User: The target is a bacterial DUF4160 domain-containing protein.

Target sequence: MRKKVRGYILQFTSADHGGRHIHVYRDNHELGVFDLEQGPIRGLDEVWSTELREVIEGFIKELNERGFFRT

Starting nanobody sequence: QVQLVESGGGLVQPRGSLRLSCAASGFISSIYLMSWYRQAPGKEREMVSTINKNGRPINYSDSVKGRFTISRDNAKNTVYLHMNSLKPEDTAVYYCNALVFPDGPWGQGTQVTVSS

Predicted complex (target, then binder):
């Protein structure tokens, strides 16, 4: 699932062998990854902000509503 | 549901120290991030620090770097904010917040007052 929110591009991947990640892009650059278990990694932690948290939280809620999380 | 309860606030002299606690209960196995925020009267709520599920600190605001330390005790489902070298500017209500799905809860807040 891929979506544009408030200037960020978010892409969810659920690889069987790589964990569940949200890739985050802005201005044609990857800012980093939000790992659903570890939080922001691969540079996303360095730019973590209230805005980015709100964007990620909203995207996670949408993924849950669409049935991407089974439990 | 996840419930958060902050504690440890109080009145402290400048250069003093406090430890805030944020105890989590409920469906806590889905908690990804825990954050401390603060809000002074008439100001917007600001992020202070964030810690991930594994207990690794993610960030600190520039105003608290070197003075505050976030930590997590997963056995107790509790996140701490160790505040040292306190200044009057640190006076605020401190809130913890958890990023969980479907909803990330907030605690009620704990007052920290730093006076001369």
């Amino acid at each position: 699932m891929r979506k544009k929110v408030r200037g960020y591009i978010l892409q969810f991947t659920s690889a069987d062998h790589g964990g569940r990640h949200i890739h985050v892009y802005r201005d044609n650059h990857e800012l980093g990854v939000f790992d659903l278990e570890q939080g922001p990694i691969r540079g996303l932690d360095e730019v973590w902000s209230t805005e980015l948290r709100e964007v990620i939280e909203g995207f996670i809620k949408e993924l849950n509503e669409r049935g991407f999380f089974r439990t | 549901q996840v419930q958060l309860v902050e504690s440890g606030g109080g009145l402290v002299q400048p250069r003093g120290s406090l430890r805030l606690s944020c105890a989590a209960s409920g469906f806590i196995s889905s908690i990804y991030l825990m954050s401390w925020y603060r809000q002074a009267p008439g100001k917007e709520r600001e992020m202070v620090s964030t810690i991930n599920k594994n207990g690794r600190p993610i960030n600190y605001s520039d105003s608290v770097k070197g003075r505050f330390t976030i930590s997590r005790d997963n056995a107790k489902n509790t996140v701490y904010l160790h505040m040292n070298s306190l200044k009057p500017e640190d006076t605020a209500v401190y809130y913890c917040n958890a990023l969980v799905f479907p909803d990330g809860p907030w605690g009620q807040g704990t007052q920290v007052t730093v006076s001369s």

Reply: All structures and binding outcomes here are model predictions, so experiments might show something different.

User: The first round changes the nanobody's CDR3 with p.Leu99Ile. Does it outperform the starting design at binding?

Reply: No, it is predicted to underperform. Isoleucine moves the side chain's branch closer to the backbone, but neither design docks reliably, so contacts cannot explain the loss.

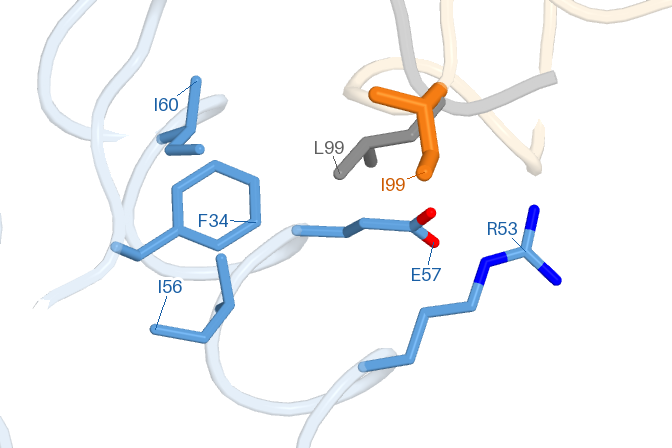
The p.Leu99Ile change, old side chain in gray and new in orange, with target Phe34, Arg53 and Glu57 among the blue residues. Here and below, any dashes link polar atoms that lie close in one sampled model; the text goes by what most predictions agree on, which may be fewer bonds.

User: Should I worry about what p.Asp103Ser does to binding?

Reply: No, it seems to leave predicted binding alone. This CDR3 position loses a negative charge, and the serine just grazes target Glu57. The starting design remains the running best.

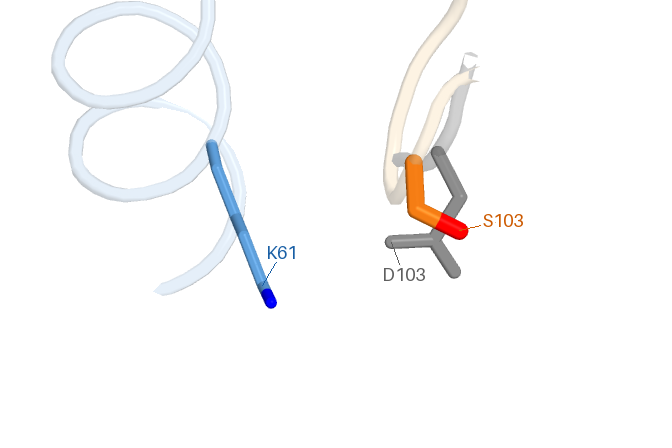
The p.Asp103Ser change with target Lys61.

User: Can p.Pro102Tyr out-bind the running best?

Reply: Yes, it is predicted to, and the change carries forward. The proline version has no reliable placement, while tyrosine lightly touches target Glu57 and Lys61. Freeing CDR3 from proline's rigid backbone may matter as much as those faint contacts.

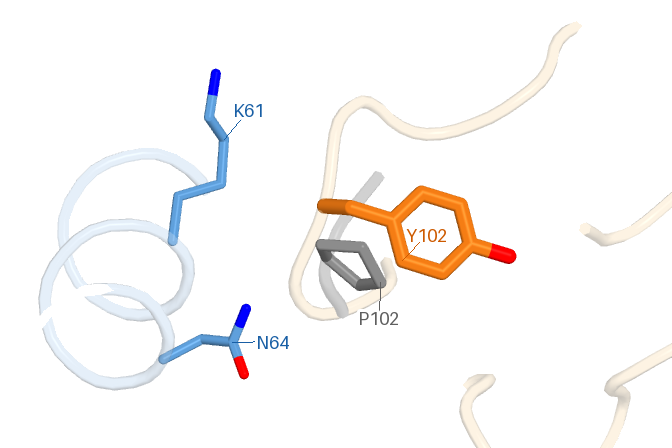
The p.Pro102Tyr change with target Lys61 and Asn64.

User: Does p.Leu99Gln show enhanced affinity over the running best?

Reply: No, predicted affinity is greatly diminished. Binder Leu99 now rests against target Arg53 and Glu57, whereas the glutamine variant finds no convincing position. Leucine probably covers the carbon stretches of those charged side chains, a job less suited to a polar amide.

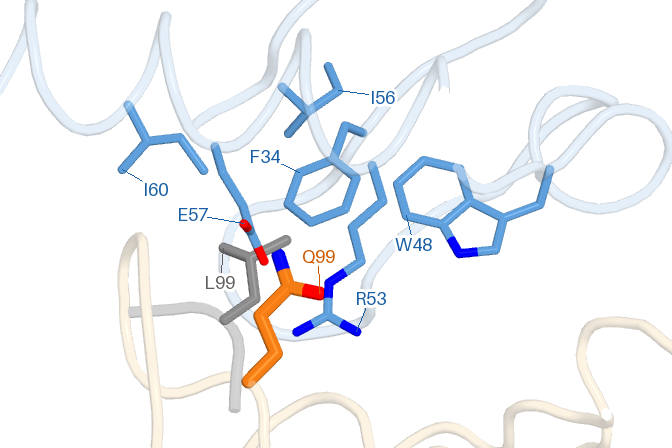
The p.Leu99Gln change with target Phe34, Arg53 and Glu57.

User: Rank p.Val100Thr against the running best: which binds more strongly?

Reply: The variant appears far stronger in the predictions and becomes the running best. Both side chains at this CDR3 position only brush target Glu57 and Ile60, and binder Asn59 loses a hydrogen bond to the backbone of target Trp48. The contacts don't explain the gain. Threonine keeps valine's shape while adding a hydroxyl, which might suit the loop's conformation or its exposure to water.

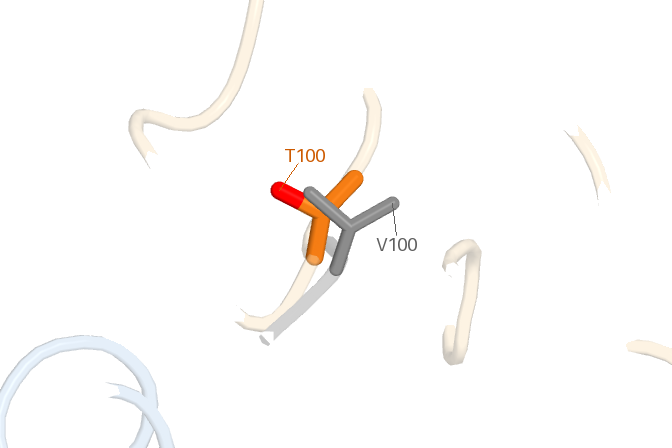
A close-up of p.Val100Thr.

User: What is the effect of p.Leu99Phe on binding?

Reply: Negative, and the predicted loss is large. Leucine sits against target Glu57, but with phenylalanine the docking becomes uncertain. Being hydrophobic is apparently not enough here, and the ring may be too bulky.

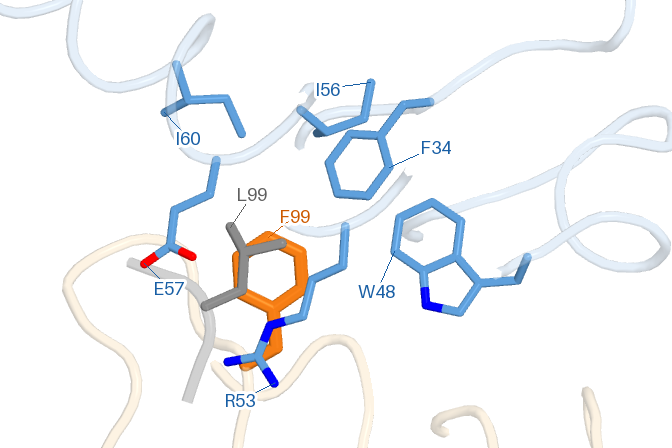
The p.Leu99Phe change with target Phe34, Arg53 and Glu57.

User: Does p.Thr100Arg outperform the running best?

Reply: No, it is predicted to underperform badly. Threonine skims target Glu57 and Ile60, while arginine leaves the nanobody without a dependable placement. Despite the nearby glutamate, this position seems to prefer something compact to a long, positive side chain.

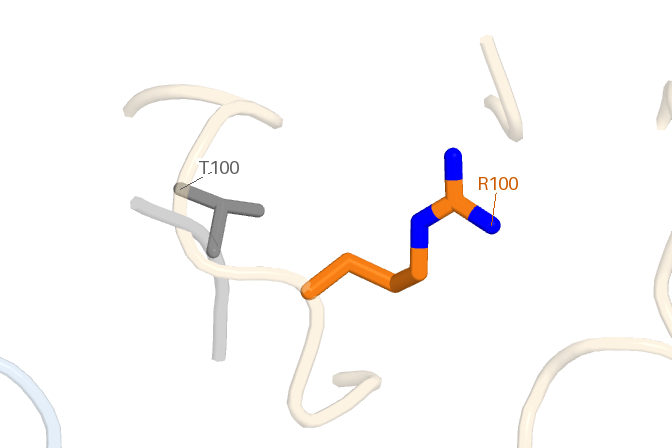
A close-up of p.Thr100Arg.

User: Is p.Asn54Arg any cause for concern?

Reply: No, modelled binding stays about level, so the change is not kept. In CDR2, asparagine's glancing contact with target Glu37 becomes close packing and a salt bridge. The backbone of binder Ala98 also gains a hydrogen bond to target Arg53. The cost of immobilizing arginine and stripping away its water may cancel these gains.

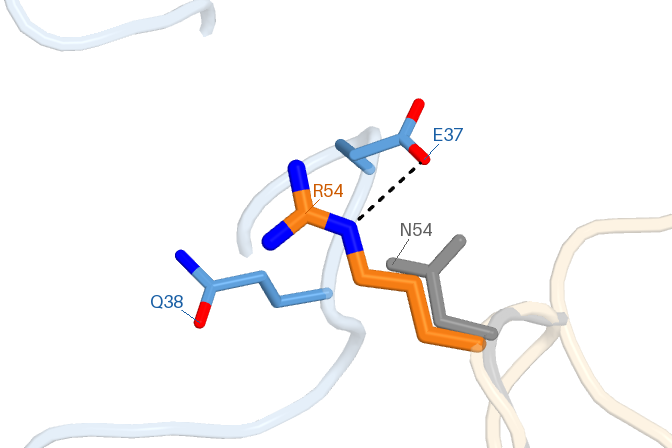
The p.Asn54Arg change with target Glu37 and Gln38.

User: Can p.Leu33Trp out-bind the running best?

Reply: No, it falls far short in the predictions. This CDR1 leucine nestles against a hydrophobic patch formed by target Phe34, Pro40 and Trp48. With tryptophan, no clear binding arrangement emerges, suggesting that the double ring overfills the space.

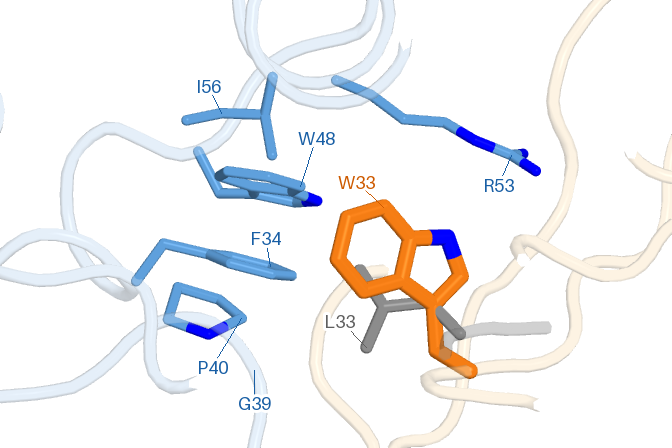
The p.Leu33Trp change with target Phe34, Pro40 and Trp48.

User: Does p.Thr50Val show enhanced affinity?

Reply: No, predicted affinity is comparable, and threonine stays. This CDR2 residue leans on target Trp48, which valine only grazes. Binder Asn59 also loses its packing there but gains a hydrogen bond to the backbone of target Asp45, while binder Asn54 gains one to the backbone of target Glu37. The gains and losses plausibly balance.

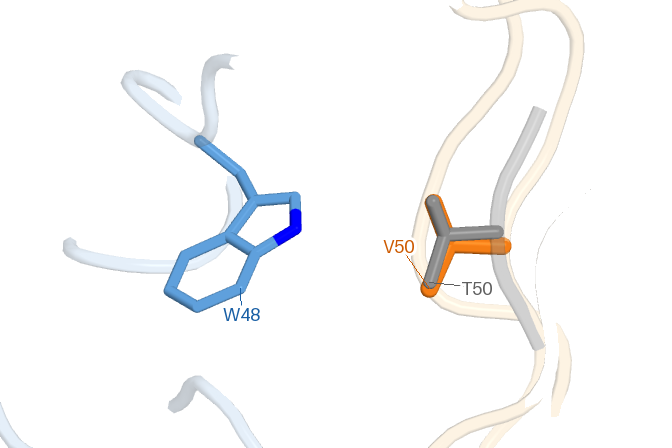
The p.Thr50Val change with target Trp48.

User: Which binds more strongly, p.Asn52Gly or the running best?

Reply: The running best, by a wide predicted margin. The CDR2 asparagine lies against target Gln38 and hydrogen-bonds to its backbone, whereas glycine holds no lasting contact. A new hydrogen bond from the backbone of binder Tyr102 to target Lys61 apparently cannot replace that anchor.

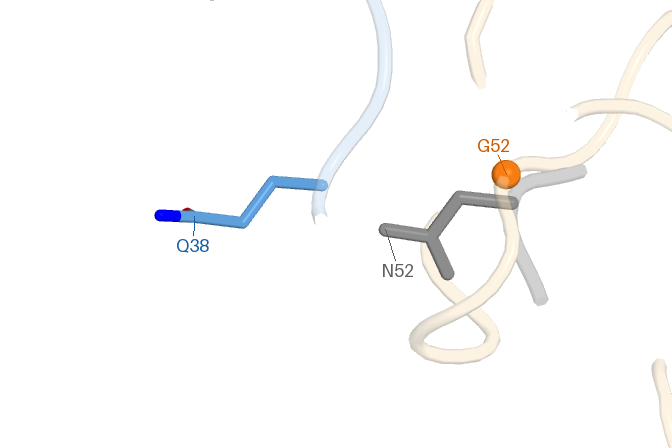
The p.Asn52Gly change with target Gln38.

User: How does p.Leu99Arg affect binding?

Reply: Negatively, with a steep predicted drop. Leucine's packing against target Glu57 gives way to an unresolved complex, although arginine could in principle pair with glutamate. With isoleucine, glutamine and phenylalanine also losing, the position seems to need both leucine's shape and its nonpolar character.

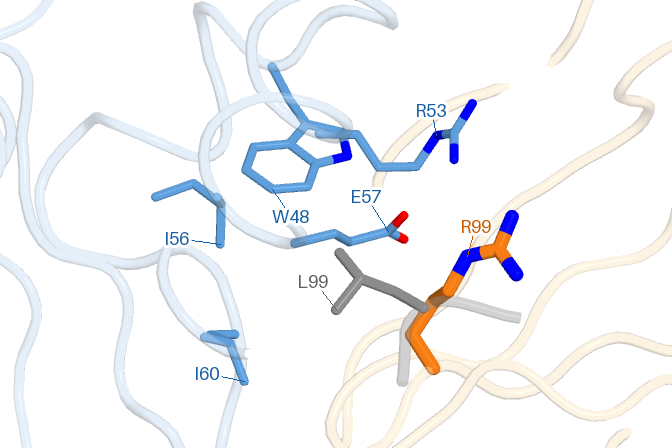
The p.Leu99Arg change with target Arg53, Ile56 and Glu57.

User: Does p.Tyr32Leu outperform the running best?

Reply: Yes, it outperforms in the predictions and carries forward. The CDR1 tyrosine presses on target Leu36 and Ile60, while leucine touches those two and Phe34 only lightly. Binder Phe101 also loses its packing against target Asn64. Lighter contacts don't readily explain an improvement, though a smaller, wholly nonpolar side chain may settle more easily beside this hydrophobic surface.

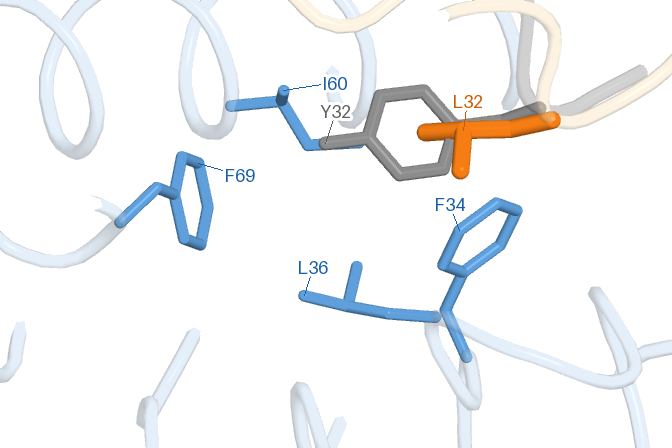
The p.Tyr32Leu change with target Phe34, Leu36 and Ile60.

User: Should I worry about p.Leu33Phe?

Reply: Yes, binding is predicted to worsen sharply. Phenylalanine keeps target Phe34 but trades Pro40 and Trp48 for the stretch from Leu36 to Gly39. Binder Tyr37, Met47 and Thr50 lose their packing against target Thr50, Ser49 and Trp48, respectively.

There are gains too: binder Tyr37 hydrogen-bonds to target Trp48, binder Asn52 bonds to the backbone of target Glu37, and binder Leu99 meets target Ile60. Still, as with tryptophan, a large ring seems to disturb the fit that leucine allows.

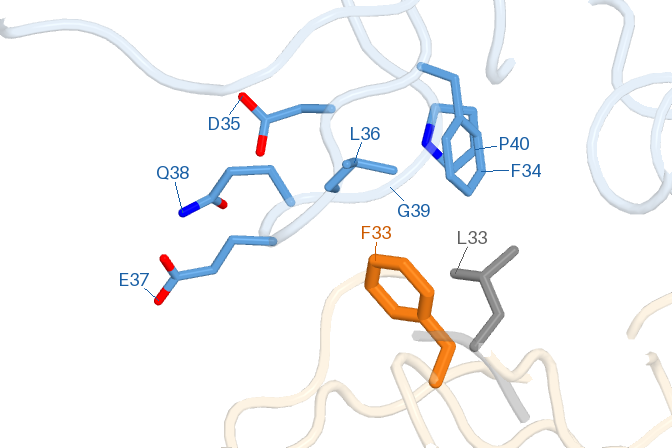
The p.Leu33Phe change with target residues Phe34 through Pro40.

User: Can p.Asn52Tyr out-bind the running best?

Reply: No, its computed binding falls far short. Tyrosine spreads across target Phe34 and Glu37 through Pro40, hydrogen-bonding to the backbone at Asp35 and Leu36. However, it loses asparagine's bond to the backbone of target Gln38, as glycine does. That particular bond may matter more than broad contact.

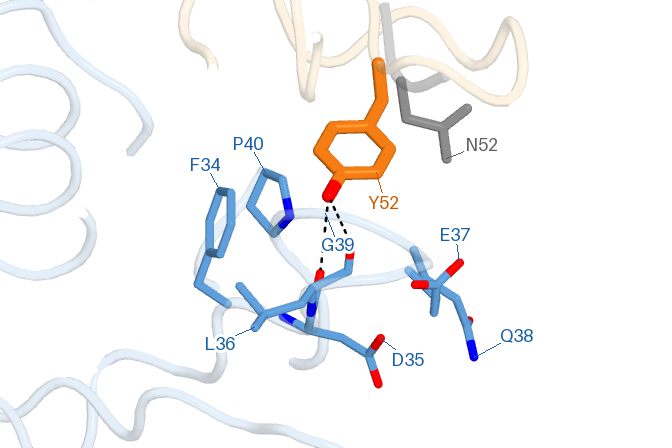
The p.Asn52Tyr change with target Asp35, Leu36 and Gln38.

User: Does p.Phe101Tyr show enhanced affinity over the running best?

Reply: No, expected affinity is comparable, so phenylalanine stays. Either CDR3 ring rests on target Phe69, and the added hydroxyl appears to contribute little.

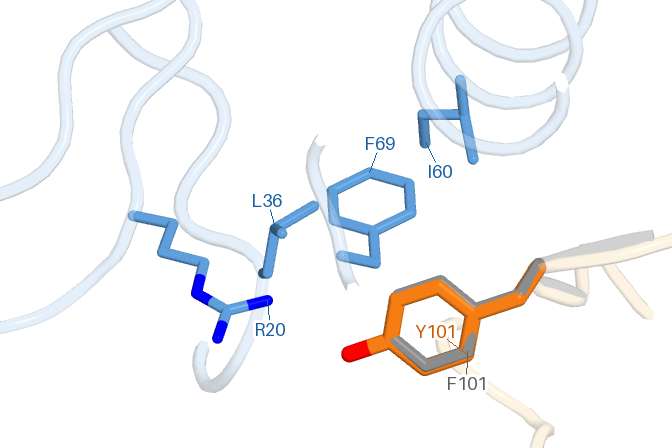
The p.Phe101Tyr change with target Arg20, Leu36, Ile60 and Phe69.

User: Which design is best overall?

Reply: The one combining p.Pro102Tyr, p.Val100Thr and p.Tyr32Leu. It is predicted to bind far better than the starting design, with a confidently modelled interface.

Its sequence: QVQLVESGGGLVQPRGSLRLSCAASGFISSILLMSWYRQAPGKEREMVSTINKNGRPINYSDSVKGRFTISRDNAKNTVYLHMNSLKPEDTAVYYCNALTFYDGPWGQGTQVTVSS

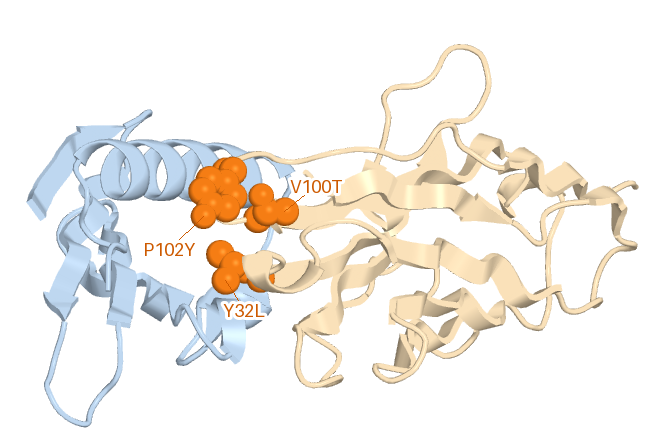
The whole final complex, target in pale blue and binder in pale orange, with side chains that differ from the start as orange spheres.

User: What does this target want from a binder?

Reply: The predictions favor closely fitted nonpolar side chains at the center. Binder Leu33 meets target Phe34, Pro40 and Trp48, and binder Leu99 meets target Phe34 and Glu57. Binder Met47, Thr50, Ile58 and Asn59 also gather around target Trp48.

Among polar contacts, the best supported is the bond from binder Asn52 to the backbone of target Gln38. The model also shows a salt bridge from binder Lys53 to target Glu37, plus hydrogen bonds from binder Tyr37 to target Arg53 and from the binder's Gly104 backbone to target Glu57, though no round tests these directly.

Elsewhere on the binder, the predictions favor leucine over tyrosine at 32, small polar threonine at 100, either phenylalanine or tyrosine at 101 against target Phe69, and tyrosine over proline at 102 beside target Asn64. They disfavor large rings at 33, every replacement tried at 99, arginine at 100, and glycine or tyrosine at 52. Extra contacts alone, even a salt bridge, do not ensure better predicted binding.